Side-chain replacements in a minibinder against cytochrome c

The target was cytochrome c from Bacteroidota: MKKILVTLLFIGGISSLSHAQTRIPPNVQKLLQKNTCLACHNADKKLVGPAYKEVMQKKKYKPEQIVELIYKPNPKNWPGYPPMAPMAQVPKNEALIIAKWIASLK

The starting design was an 80-residue minibinder: NIITRIIKYIFKNIQIAKKNPEVARIAIIKAVKAIAKGRILLKKKKENGEVSEEEAEKLEDALDAATLELTTTTQTLFFD

Backbone model:
Amino acid sequence: MKKILVTLLFIGGISSLSHAQTRIPPNVQKLLQKNTCLACHNADKKLVGPAYKEVMQKKKYKPEQIVELIYKPNPKNWPGYPPMAPMAQVPKNEALIIAKWIASLK
Amino acid sequence: NIITRIIKYIFKNIQIAKKNPEVARIAIIKAVKAIAKGRILLKKKKENGEVSEEEAEKLEDALDAATLELTTTTQTLFFD
């Protein structure tokens, strides 16, 4: 009979894996910068507009809803923030890429 | 040139935002709207042949520089 004594020490060590800054994929970062989104938004912190994580925590938008809101913002959704400007210059394919990334935040 | 005037307006609002905390959000929003207007108008002029490719590239670069300056300014002003 084989006796294998395995002493498993685990390891409590609740790491304070606290809130690492959200990494933005390089292609998304370029689109956010090019389309002026980062003038008012950050993924993790409030600026002129809500943080993208706050948007998803509170509204749970689908990508299609975010695309619509890029072109047709609704200030009543965010009464504590100034109105977002309509972003008519954003190409639709780029708006969808941005929106899919925002919607992936949890 | 109208787009050059729009770009000057963008930088003016960036300076207002830097110097005047109470109106910074308003100035930032004005700059964002002006960037959007400048890019839409430049696209239209390119499509209509009203600017050369060389001038269009110069104006696009200037709009990109204004956008970067605005973003850098905003991150500095609202950081905890």
């Amino acid at each position: 009979m084989k006796k294998i004594l395995v002493t498993l020490l685990f390891i409590g060590g609740i790491s304070s894996l606290s809130h690492a800054q959200t990494r933005i994929p390089p292609n998304v970062q370029k689109l956010l910068q090019k389309n002026t989104c980062l003038a008012c938004h950050n993924a993790d912190k409030k600026l002129v507009g809500p943080a993208y994580k706050e948007v998803m925590q509170k509204k749970k938008y689908k990508p299609e809803q975010i695309v619509e809101l890029i072109y047709k913002p609704n200030p009543k959704n965010w009464p504590g923030y100034p109105p977002m400007a309509p972003m008519a210059q954003v190409p639709k394919n780029e708006a969808l890429i941005i929106a899919k990334w925002i919607a992936s935040l949890k | 040139n109208i787009i050059t005037r729009i770009i000057k307006y963008i930088f003016k609002n960036i300076q207002i935002a830097k110097k005047n905390p109470e109106v910074a959000r308003i100035a930032i929003i004005k700059a964002v709207k002006a960037i959007a207007k400048g890019r839409i108008l430049l696209k239209k002029k390119k499509e209509n042949g009203e600017v050369s490719e060389e001038e269009a590239e110069k104006l696009e670069d200037a709009l990109d520089a204004a956008t970067l300056e605005l973003t850098t300014t905003t991150q500095t002003l609202f950081f905890d």

The site comprised target residues Q33 to N42, the loop pair L47 and V48, and a proline-rich loop from P82 to Q89. The binder met it with helices 2 and 3. All structures were predicted and all effects came from comparing those predictions, so nothing was measured. Each design was made from, and judged against, the best so far, called the reference.

The first design combined K33T and L70F. Binder K33, in helix 2, had rested on target A85, and L70, in helix 3, on target A39. The pair yielded a binder predicted to grip far less firmly than the reference. No reliable complex emerged, so crowding by the larger ring was only a possible cause.

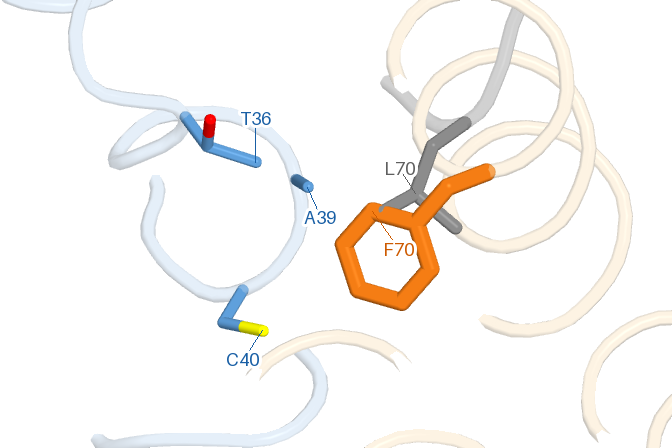
L70F near target T36, A39 and C40, with the old side chain gray, the new one orange and target residues blue. Only one of the repeated predictions is pictured each time, with dashes for its possible hydrogen bonds; the description keeps to bonds found in a majority of the models.

Next came I28M, T67S and T74Y. Binder I28 had touched target V48, T67 had touched target T36, and T74 had hydrogen-bonded to the backbone of target A39. Honestly, the prediction looked like a large step backward. The binder could not be placed with confidence, though tyrosine was probably too long to preserve threonine's hydrogen bond.

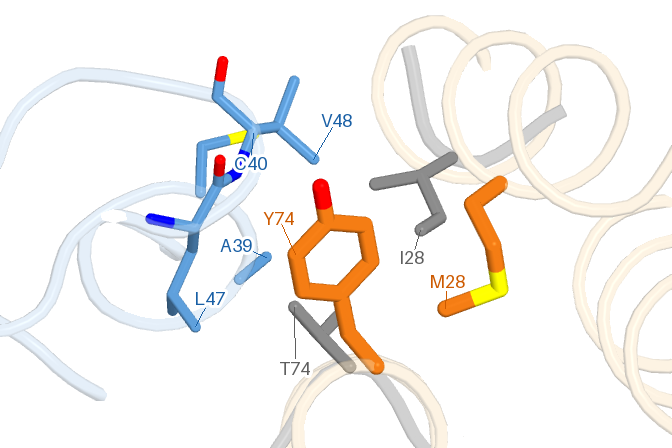
T74Y and I28M with target A39, C40, L47 and V48.

V32H and Q75N replaced a valine lying against target T36 and M87 and a glutamine that grazed the region around target N42. Under this variant, the modelled interaction was strongly disfavoured. Its geometry was uncertain, but a polar ring may have suited the space beside the methionine poorly.

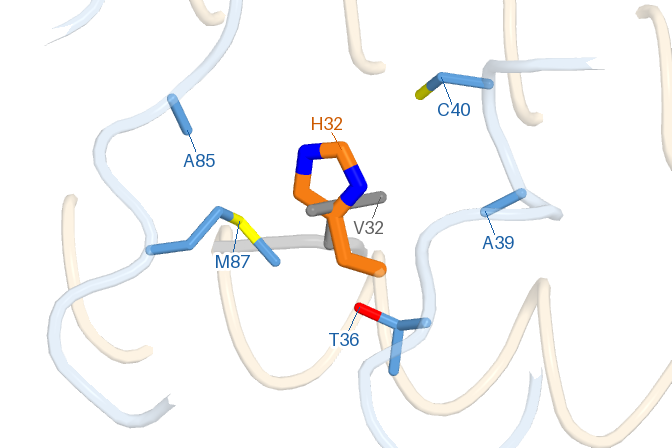
V32H among target T36, A39, C40, A85 and M87.

A36K changed a helix 2 alanine that brushed target Q89, and F79D a tail residue with no lasting contact. The mutant was expected to bind far less avidly than the reference. Both new side chains only skimmed the target. Binder R25 gained a hydrogen bond to the backbone of target L47, but binder V32, K33 and T67 left target M87, A85 and T36, respectively, suggesting that the helices had shifted.

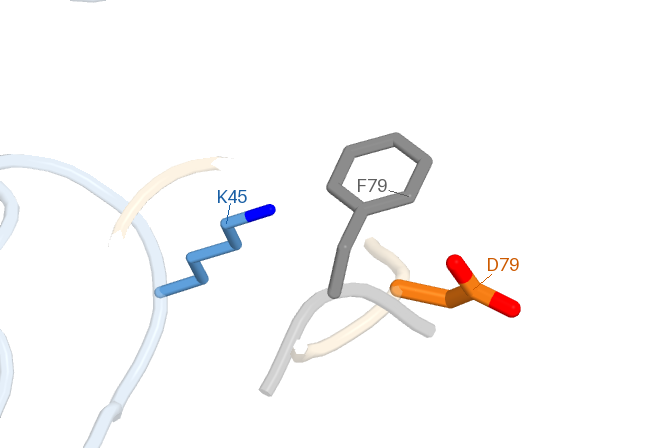
F79D beside target K45.

T67L and T74V removed the helix 3 hydroxyls facing target T36 and A39. In this variant, the predicted bond with the target was far weaker. No dependable arrangement was found. Valine resembles threonine in shape but cannot hydrogen-bond through its side chain, so losing the link to the target backbone was a plausible cause.

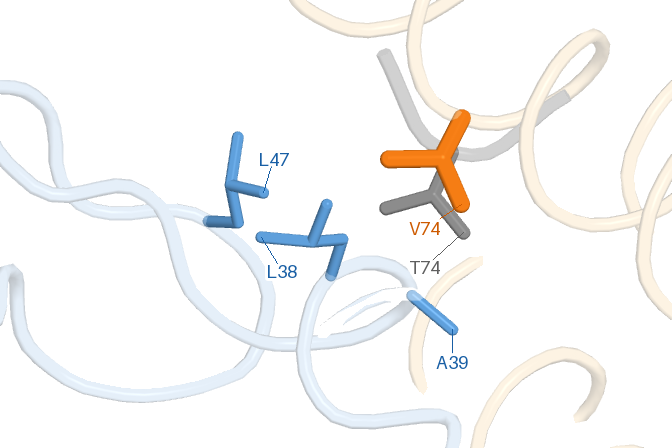
T74V with target L38, A39 and L47.

I35L and I40A altered helix 2, where I35 had grazed target T36 and I40 had leaned on target A88 and Q89. They yielded a binder with a much looser computed grip. Its placement was unresolved, though alanine may have been too short to cover that loop.

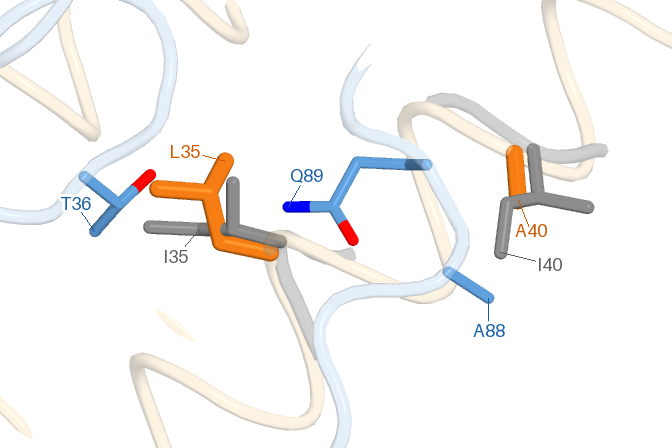
I40A and I35L with target T36, A88 and Q89.

I29V, T67I and F79L were also made on the starting design, where binder I29 touched target V48 and P82, T67 touched target T36, and F79 had no steady partner. This mutant looked like an improvement in the prediction and became the reference. Binder V29 kept only target P82, I67 reached target Q33 as well as T36, and L79 settled against target K45 and L47. Binder R39 also gained a hydrogen bond to the backbone of target K34. The added nonpolar packing probably helped, although no replacement was tested alone.

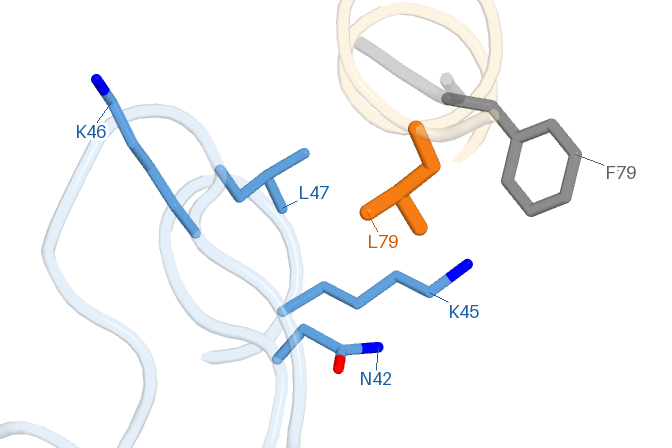
F79L with target N42, K45, K46 and L47.

F78L and L79E changed the tail, where F78 had covered target L47 and V48, and L79 target K45 and L47. Under these replacements, predicted binding was heavily disfavoured. Both new residues made only glancing contact, and binder V29 lost target P82. Binder Q75 gained hydrogen bonds to target N42 and the backbones of L38 and H41, which apparently could not compensate. Glutamate was probably a poor substitute beside the target's leucine.

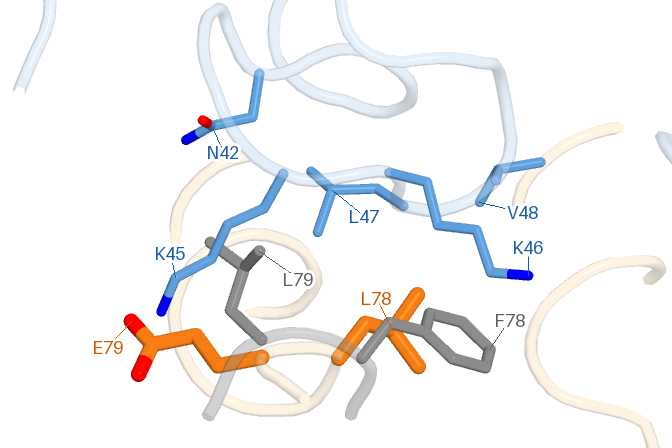
L79E and F78L with target N42, K45, K46, L47 and V48.

I28M and R39N replaced the isoleucine on target V48 and the arginine that bonded to target K34 and lay against Q89. The mutant was expected to bind less avidly than the reference. Target V48 and Q89 stayed in contact, but the hydrogen bond disappeared and binder I67 lost target Q33. Either methionine's flexibility or the loss of a long, positive side chain could have been responsible.

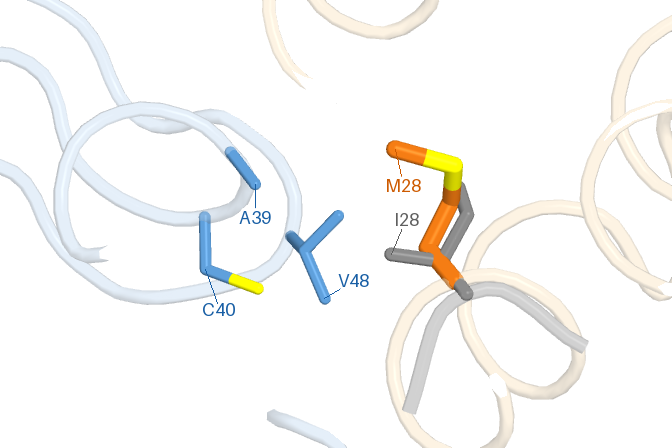
I28M with target A39, C40 and V48.

K33E reversed the binder's charge beside target A85, while R39K exchanged that same arginine for lysine. In this variant, the modelled bond with the target was stronger, and both replacements were carried forward. Binder E33 still touched target A85, and K39 touched target Q89 without bonding to K34. That hydrogen bond therefore seemed dispensable, but the contacts did not explain the gain.

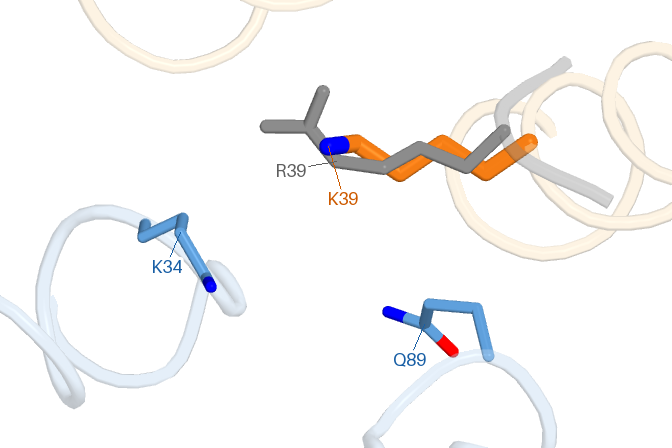
R39K with target K34 and Q89.

R25Q and F78M involved a helix 2 arginine resting on target V48 and the tail ring on target L47 and V48. Frankly, the computed result looked like a step backward. Both new residues kept target V48, M78 lost target L47, and binder Q75 gained a hydrogen bond to the backbone of target L38. These small shifts left the cause unclear.

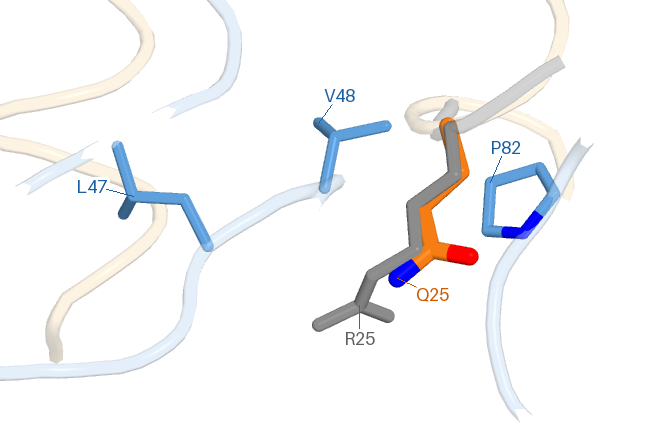
R25Q with target L47, V48 and P82.

K39E and I40F changed neighbours that both touched target Q89, with I40 also meeting target A88. Under this pair, the interaction was predicted to be disfavoured. The same contacts persisted and so gave no explanation. Together with the R39N design, the result hinted that binder position 39 preferred a positive charge, though the bulkier ring could also have mattered.

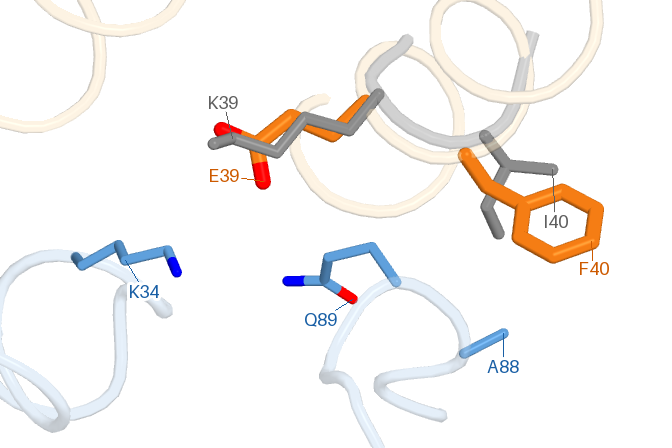
I40F and K39E with target K34, A88 and Q89.

A36K was then paired with K39R. Binder A36 had lightly touched target P86 and Q89, and K39 had lain against target Q89. The mutant was expected to bind much less avidly than the reference, and no trustworthy complex was obtained. Because arginine had served at position 39 in earlier references, the lysine at 36 was the likelier cause.

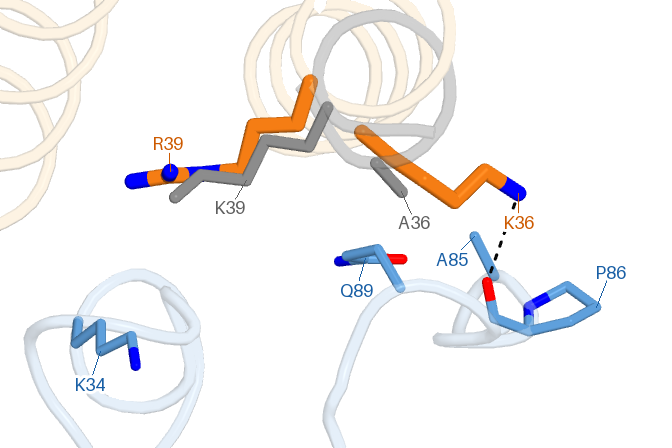
A36K and K39R with target K34, A85, P86 and Q89.

I35M, A36V and D80E replaced the isoleucine grazing target T36, that same alanine, and a terminal residue without a stable partner. In this variant, the computed bond was far weaker. Binder M35 and E80 made no lasting contact, V36 pressed on target M87 and Q89, and T74 gained target L47. Despite the added contacts, even valine may have been too large at position 36.

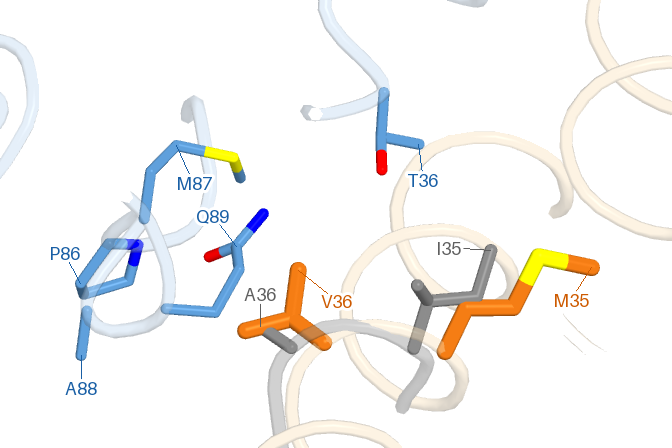
A36V and I35M with target T36, P86, M87, A88 and Q89.

I26Y and F78Y changed a helix 2 residue with no regular contact and the ring on target L47 and V48. They yielded a binder predicted to grip about as firmly as the reference, and were not kept. Binder Y26 only brushed target P82, while Y78 preserved the old packing, so its hydroxyl seemed to add little.

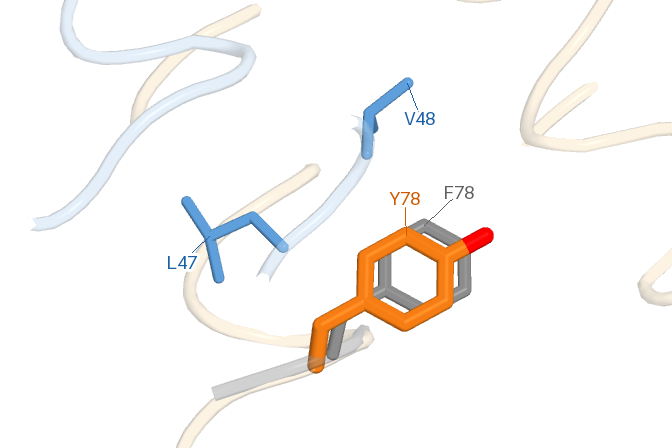
F78Y with target L47 and V48.

I40V shortened the side chain on target A88 and Q89, and F78R put a charge in place of the ring on target L47 and V48. Honestly, the modelled mutant looked like an improvement, and it became the reference. Binder V40 kept both partners, R78 had no steady contact, and L79 lost target K45. The contacts did not account for the gain, but suggested that packing at position 78 was optional.

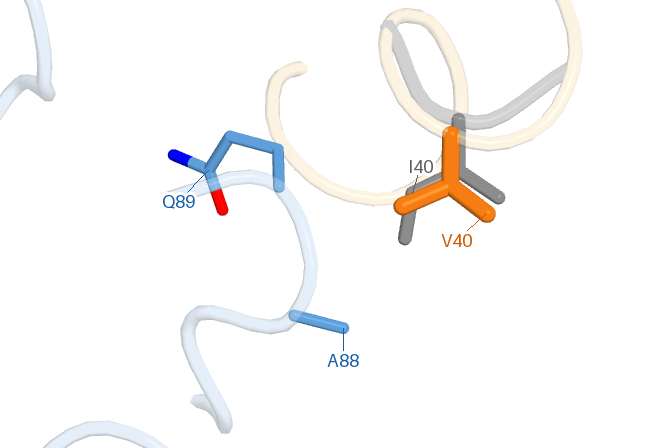
I40V with target A88 and Q89.

I35R and L79F replaced the isoleucine skimming target T36 and the leucine on target L47. In this variant, the predicted bond was weaker than in the reference. Binder R35 lay against target T36, F79 covered target L47 and V48, and binder I67 and T74 gained target K34 and L47, respectively. However, binder V32 lost target T36, L70 lost target A39, and R25 came near the like charge of target K46. Gains at the edge may have cost packing at the centre.

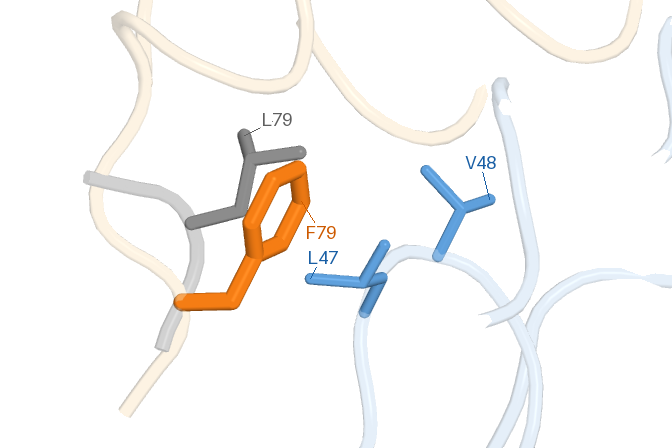
L79F with target L47 and V48.

The best design overall carried I29V, K33E, R39K, I40V, T67I, F78R and F79L. It had a confidently modelled interface and was predicted to bind far better than the start.

Its sequence was: NIITRIIKYIFKNIQIAKKNPEVARIAIVKAVEAIAKGKVLLKKKKENGEVSEEEAEKLEDALDAAILELTTTTQTLRLD

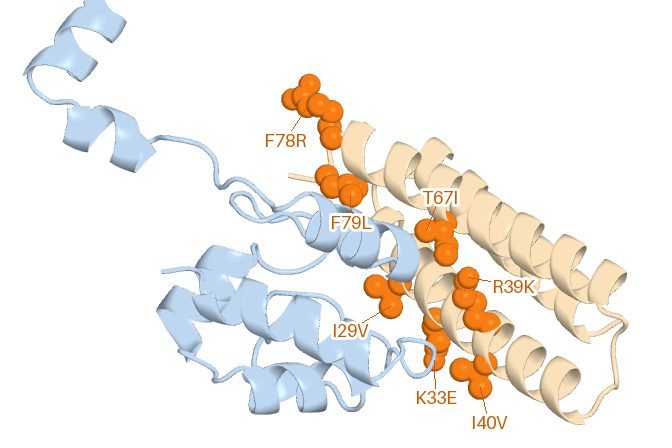
The whole final complex, with the target pale blue, the binder pale orange and side chains that differ from the start as orange spheres.

The predictions favoured compact nonpolar side chains along binder helix 2: I28 on target V48, V29 on target P82, V32 on target T36 and M87, and V40 on target A88 and Q89. Long charged residues accompanied them, with R25 on target V48 and P82, E33 on target A85, and K39 on target Q89. On helix 3, they favoured aliphatic I67 on target Q33 and T36 and L70 on target A39, alongside hydrogen bonds from T71 to target Q33, T74 to the backbone of target A39, and Q75 to target N42 and the L38 backbone. In the tail, L79 covered target L47, while position 78 needed no contact.

The predictions went against designs that enlarged binder A36, replaced I35 or T74, put methionine at 28, placed rings at 32, 40 or 70, cut position 40 to alanine, removed the positive charge at 39, or made 79 acidic. Each of these came with other replacements, so the individual warnings remained inferences. Extra contacts alone did not signal better predicted binding, especially when the central packing was lost.